# Antibody substitutions against a Cellvibrionales PII-uridylyltransferase/glutamine-synthetase adenylyltransferase domain-containing protein

Target, possibly a single domain of the protein: MRARMRSELTAQKDNATRFDLKRDPGGIVDIEFVVQFLVLAHADEFPSLTKWSDVIRLLEALGQKLLISPADASALSEAYLAYRGAIHVLTLEGLGPRVSDAAYSSQREQVRRVAESLLPGL

Starting Fv, numbered sequentially along each chain: VH: EVQLQESGPSLVKPSQTLSLTCSVTGVSIRYRKGNWIRKFPGNKFEYMGYINLKGKALYNPSLKSRISFTRDTSKNQFYLKLNSVTTEDTATYYCAINFLNIWGAGTTVTVSS VL: DVVMTQSPVSLPVSLGDQASISCRSSQSLTNSNGDSFVHWFLQKPGQSPKLLIYKNSKRASGVPDRFSGSGSGTDFTFKISRVEAEDLGVYFCFQDLQPHWTFGGGTKLEIK

Co-folded model of the target and the binder:
Amino acid sequence: MRARMRSELTAQKDNATRFDLKRDPGGIVDIEFVVQFLVLAHADEFPSLTKWSDVIRLLEALGQKLLISPADASALSEAYLAYRGAIHVLTLEGLGPRVSDAAYSSQREQVRRVAESLLPGL
Amino acid sequence: EVQLQESGPSLVKPSQTLSLTCSVTGVSIRYRKGNWIRKFPGNKFEYMGYINLKGKALYNPSLKSRISFTRDTSKNQFYLKLNSVTTEDTATYYCAINFLNIWGAGTTVTVSS
Amino acid sequence: DVVMTQSPVSLPVSLGDQASISCRSSQSLTNSNGDSFVHWFLQKPGQSPKLLIYKNSKRASGVPDRFSGSGSGTDFTFKISRVEAEDLGVYFCFQDLQPHWTFGGGTKLEIK
């Protein structure tokens, strides 16, 4: 697992085109904005949503309350964990939060689709 | 308490446009997708699609050429239009929100000459 | 489109029996994390559908523990451990993993 992950991340560092795991469309910031938006939009109905700051726990709560579809909640959670794991490895190697533009294409597409359907101005 | 109610004609002639309204009380539709589902005679359900909170719709491909969804947050309503109906469009039509957790009571539409 | 095939079409039972309903999908509904995106509804006579089980095995709020779901991949099972009169109606599986969303053909639970 660790060796395979390192090899994929290192090989992508050698490519000309990169994806920023944090800031590019389909990345962490989009997931965080979706969560923040949904919490604020539904906090009056579900005050318990304001008790958490952990993105994964909030996505679980939003999905349990069916304020997003179960598949969308899972897609955002899985992408978030994958991106945070990749950033952790890159940070330990002294690298920025960028990978090959080919990486995480499925997760990035799913996150973009959900964010565009929910966030104002996207 | 959250309630949804479908309204519109119970009888529509072939080739006409079916127009239905989903009226929502107890919560705002502003931040919720509005779903349309129909049940044919014989207990077969078809997911027709949704309208998202930005007013953009995702349609069932089998209906895409004939169907449109709109919404009006000031009235807390969302709408279905189905063009060029045939007897095969005879069904009970439902609206739903919060994924498919809260449904309206359904309205039966018969397409007949 | 993902085809959802339910069996049986009709399931006669006696009150107190266990009931078991199958739903098979034309594509896997289980993701790499092992989560399954099959949901189960009941429509009682004269009523709107009610969500009973979501994500294969999670009971919706207020749903009794005699209702359960299991399975993975393309094969899913819904069970009622002891059928009560209020459980009679038509049961549907539904998937939200693959666009466009699809229902199973339904299983009518009825008295023998």

All structures and changes in binding described here come from computation, not experiment.

## CDR-H3, CDR-L3 and CDR-H1

The first variant, H:N98I/L:L97F, is a far poorer predicted binder than the starting design. (H: and L: mark the antibody's heavy and light chains, and unprefixed residues are the target's.) H:Asn98 only grazes Leu66 and Leu67, whereas isoleucine rests against Leu66. Either side chain at L:97 just brushes Ala71. Nearby, H:Phe99 loses its backbone hydrogen bond with Leu66, so the added bulk may shift CDR-H3, though neither substitution can be blamed alone.

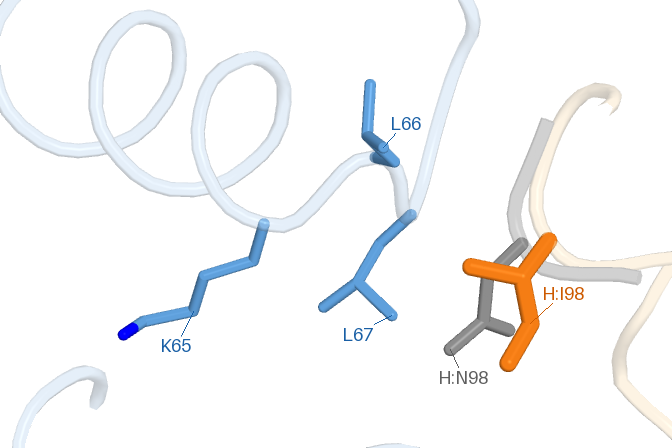
H:N98I beside the target's Lys65, Leu66 and Leu67, with the old side chain gray, the new one orange and target residues blue. Only one of the repeated predictions is pictured each time, with dashes for its possible hydrogen bonds; some don't hold up in repeat predictions, and the text doesn't count them.

H:Y31F is predicted to be tolerated without gain, so the starting design remains the incumbent, the best so far. Both rings lie against Phe37 and Ala41, suggesting that the hydroxyl adds little on this nonpolar patch.

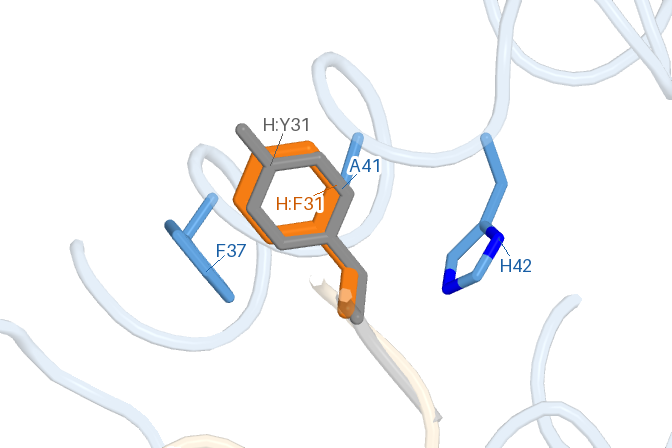
H:Y31F with the target's Phe37, Ala41 and His42.

## CDR-L1 and the target's Glu78

With L:D35N, predicted affinity is higher, and this variant becomes the incumbent. L:Asp35 holds a negative charge close to the likewise negative Glu78. Asparagine is nearly the same size but neutral, and its amide donates a hydrogen bond to that carboxylate. Trading repulsion for attraction probably explains the gain. Ser74 also switches its hydrogen bond from L:Asn31 to L:Lys55.

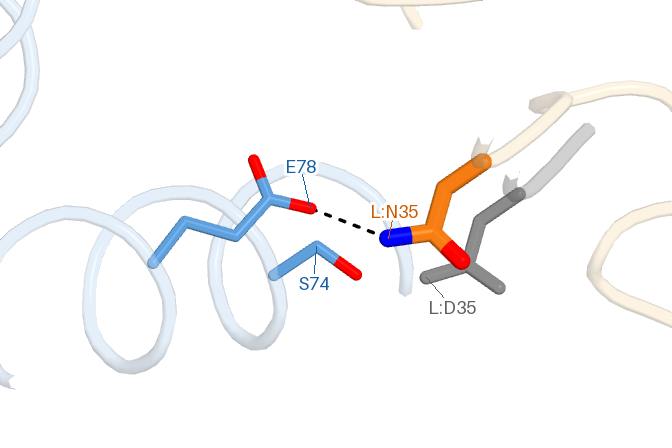
L:D35N with the target's Ser74 and Glu78.

## Around the target's Pro70

H:F99Q/L:Y54S is computed to be strongly unfavorable. H:Phe99 covers Leu66, Ser69 and Pro70. Glutamine touches Leu66, Ile68 and Ser69, giving up Pro70 and the backbone bond to Leu66. In the framework, L:Tyr54 skims Gly63, Gln64 and Pro70, while serine makes no lasting contact.

L:His39 also leaves Pro70, and the new hydrogen bonds from L:Asn35 and L:Lys55 give way to ones from L:Asn33 and L:Asn31. Proline packs well against aromatic rings, so uncovering it plausibly accounts for the pair's cost.

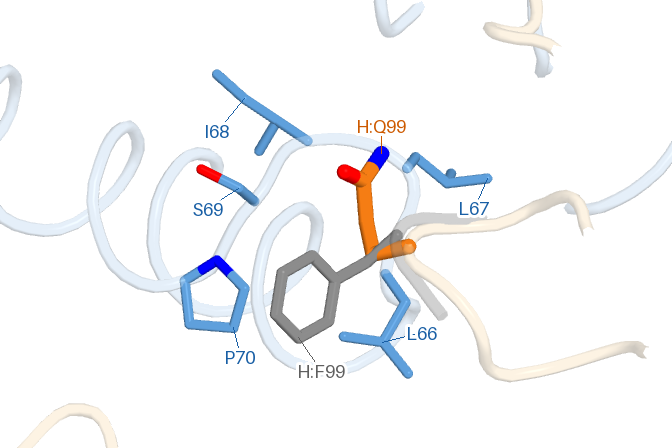
H:F99Q along the target's Leu66 to Pro70.

## CDR-L3 and CDR-H1

L:P99R leaves predicted affinity about level and is not kept. Proline has no persistent contact with the target, and arginine ends up near Arg113, a like charge that offers it no salt bridge.

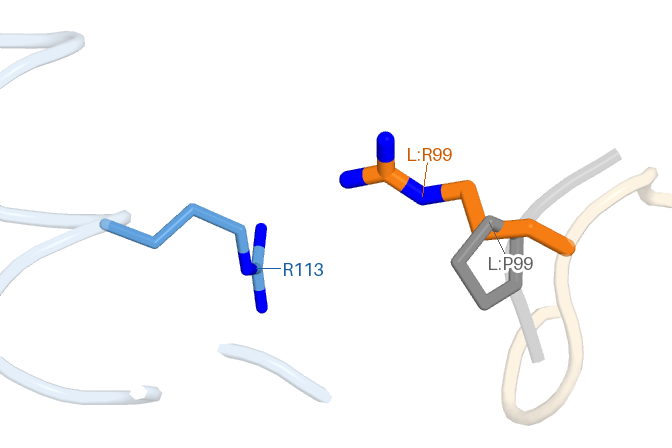
L:P99R near the target's Arg113.

Tried again with L:D35N in place, H:Y31F is computed to be neutral and is set aside. Contact with Phe37 and Ala41 once more survives removal of the hydroxyl.

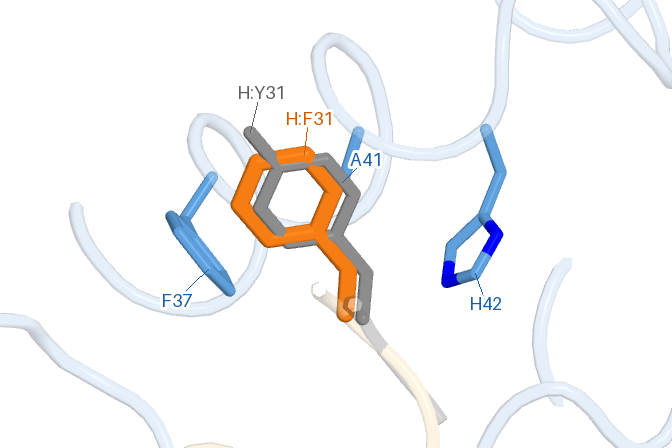
H:Y31F next to Phe37, Ala41 and His42 of the target.

## CDR-L1 along Pro70 to Glu78

L:N33Y/L:F37Y is predicted to be very damaging. L:Tyr33 preserves the asparagine's contact with Glu78 and adds a hydrogen bond to Gln107. However, where L:Phe37 spans Pro70, Ala71 and Ser74, tyrosine retains only Ala71. Its hydroxyl may fit poorly there, although the pairing leaves the cause open.

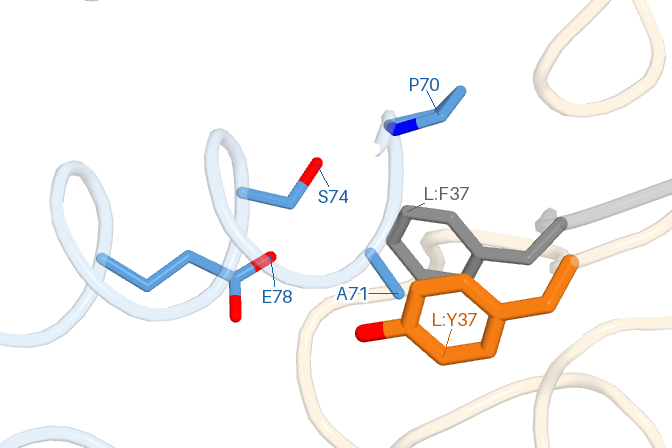
L:F37Y with the target's Pro70, Ala71, Ser74 and Glu78.

L:F37V alone gives a much poorer predicted binder. Valine still meets Pro70 and Ala71 but falls short of Ser74, and the backbone bond between H:Phe99 and Leu66 disappears. As in the previous variant, L:Tyr54 settles onto Pro70 without rescuing the design. Both replacements of L:Phe37 cover less of this patch, suggesting that the phenyl ring's fit matters.

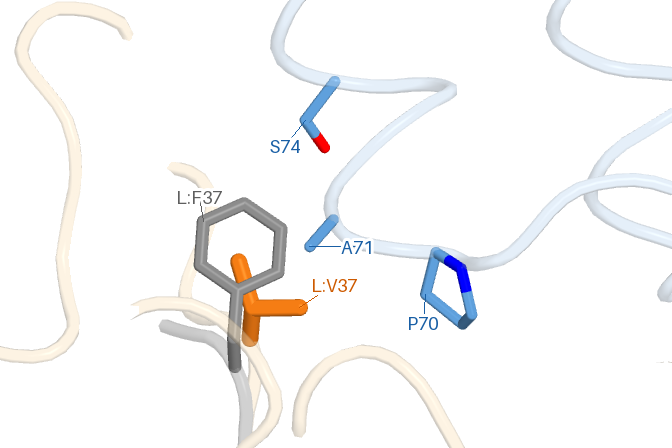
L:F37V facing the target's Pro70, Ala71 and Ser74.

## CDR-H2 and CDR-L3

H:N52S/H:K54S is predicted to be tolerated, and the incumbent stands. H:Asn52 hardly reaches Ser117, while serine sits against it and bonds to its backbone. H:Lys54 hydrogen-bonds to the backbone of Glu116, Leu119 and Leu122, but the shorter serine keeps only Glu116. H:Leu53 also slips off Phe37. The gains and losses may simply cancel.

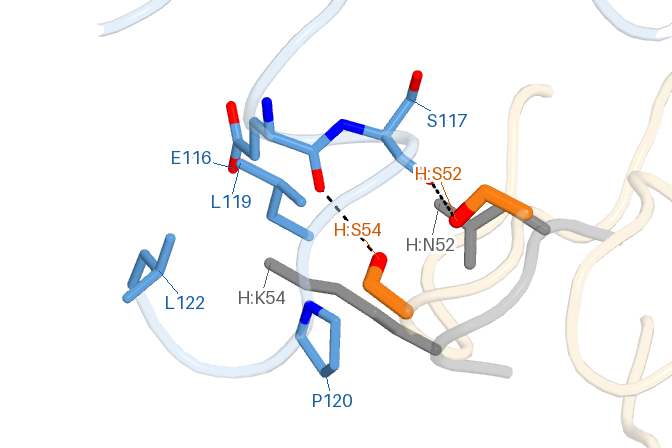
H:N52S/H:K54S with the target's Glu116, Ser117, Leu119, Pro120 and Leu122.

H:L53I/L:D96E is a better predicted binder, and both substitutions join L:D35N in the incumbent. Isoleucine keeps leucine's contacts with Phe37 and Leu118 and adds Leu119 and Pro120, so its branching seems to suit this hydrophobic surface. Glutamate retains aspartate's packing and hydrogen bond to the backbone at Ala71 and, being one methylene longer, also bonds to Ser69. Either or both could supply the gain.

Elsewhere, L:Tyr54 replaces L:Lys55 against Pro70. The backbone bond from H:Phe99 to Leu66 is lost here too, so its loss is unlikely to explain the earlier setbacks fully.

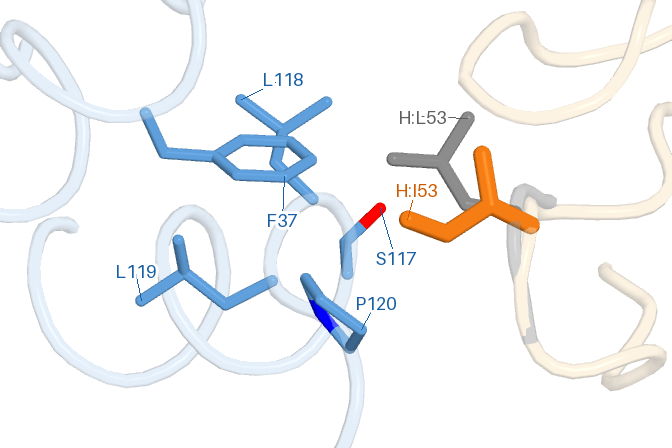
H:L53I among the target's Phe37 and Ser117 to Pro120.

Predicted affinity hardly moves with H:Y50W, which is not carried forward. Tryptophan leans on Ser117, which tyrosine only grazes. H:Lys33 and H:Asn52 also engage Ser117, and H:Lys54 reaches Gly121. The contacts do not explain why these additions bring no benefit.

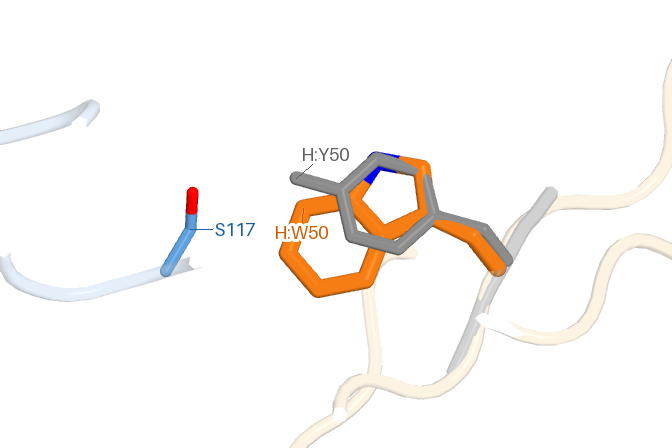
H:Y50W beside the target's Ser117.

## CDR-H3 with CDR-L3 and CDR-H2

For H:F99V/L:E96S, predicted affinity is far lower, and the antibody adopts a different pose. In the incumbent, H:Phe99 lies on Ser69 and Pro70 while L:Glu96 bonds to Ser69 and Ala71. Valine instead lands on Phe37, Leu40 and Ala41, and serine merely skirts Leu40 and Asp44. Shortening both side chains probably removes the hold on Ser69 to Ala71 that orients the antibody.

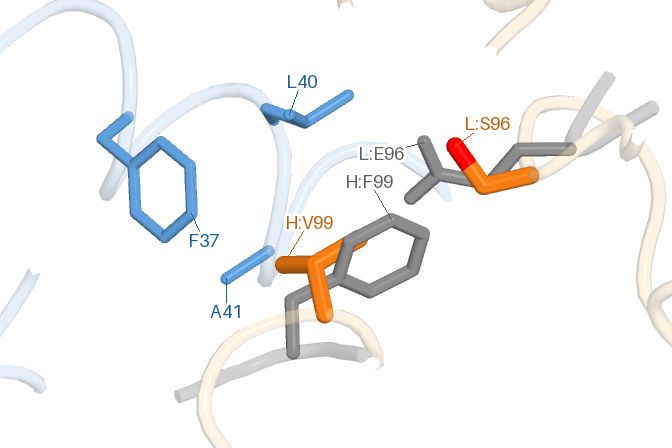
H:F99V/L:E96S by the target's Phe37, Leu40 and Ala41, with the old binder superimposed on the new pose.

H:K54H/H:N98I is computed to be highly unfavorable. In this incumbent, H:Lys54 touches Pro120 and Glu116, making a salt bridge with the glutamate and a hydrogen bond to its backbone. Histidine, shorter and mostly uncharged, keeps only Pro120. H:Ile98 again presses on Leu66, replacing asparagine's faint contact with Lys65 to Leu67. Losing Glu116 could be costly, but H:N98I is also suspect, since it appears in two much poorer pairs.

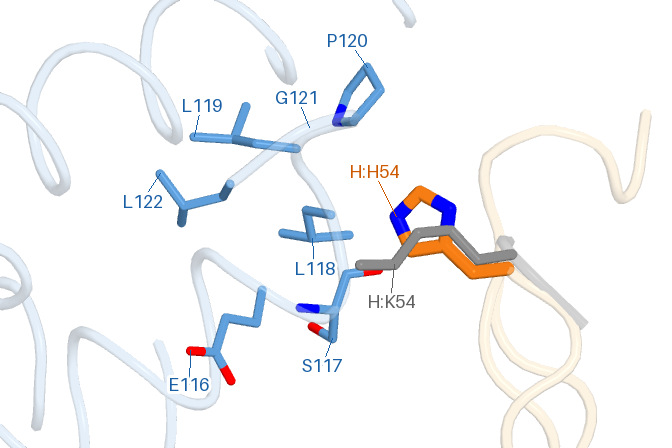
H:K54H along the target's Glu116 to Leu122.

H:N98S makes no real difference to predicted affinity and is not adopted. Asparagine brushes Lys65 to Leu67 and serine brushes only Leu66, so a small polar residue with little contact appears sufficient.

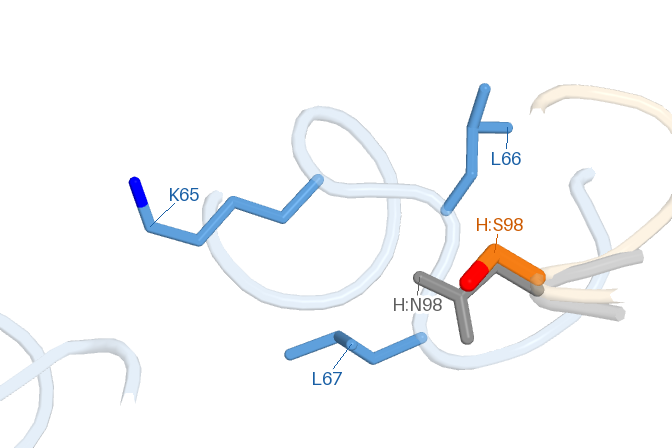
H:N98S with the target's Lys65, Leu66 and Leu67.

## The whole interface

The best design is H:L53I/L:D35N/L:D96E, a far better predicted binder than the start, with a confidently modelled interface.

Final sequence: VH: EVQLQESGPSLVKPSQTLSLTCSVTGVSIRYRKGNWIRKFPGNKFEYMGYINIKGKALYNPSLKSRISFTRDTSKNQFYLKLNSVTTEDTATYYCAINFLNIWGAGTTVTVSS VL: DVVMTQSPVSLPVSLGDQASISCRSSQSLTNSNGNSFVHWFLQKPGQSPKLLIYKNSKRASGVPDRFSGSGSGTDFTFKISRVEAEDLGVYFCFQELQPHWTFGGGTKLEIK

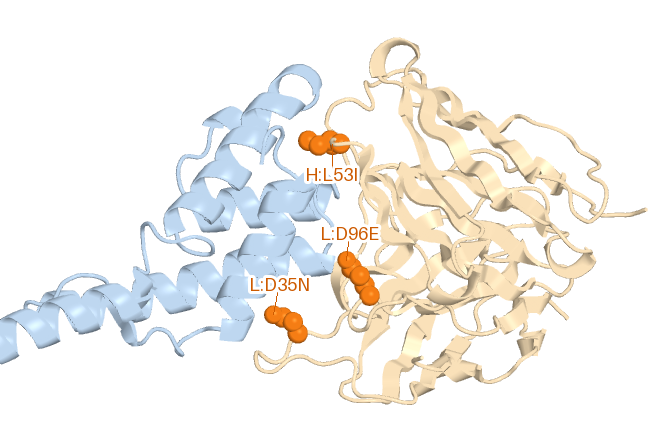
The final complex, with the target pale blue, the binder pale orange and side chains that differ from the start as orange spheres.

The predictions favor aromatic cover around the target's Pro70, with phenylalanine at L:37 and H:99 supported by L:His39 and L:Tyr54. Of these, only L:Phe37 is tested alone. Opposite Glu78, they favor a neutral hydrogen-bond donor at L:35. As a pair, they favor isoleucine at H:53 against Phe37 and Leu118 to Pro120, and glutamate at L:96 reaching Ser69 and Ala71. At H:54, both lysine and the tolerated serine bond to Glu116's backbone. There is latitude for tyrosine or phenylalanine at H:31, tyrosine or tryptophan at H:50, and asparagine or serine at H:98.

The predictions argue most directly against a negative charge beside Glu78 and against shrinking L:Phe37. On paired evidence only, they also discourage isoleucine at H:98, histidine at H:54, tyrosines at L:33 and L:37, and removing the H:Phe99 ring while shortening L:Tyr54 or L:Glu96.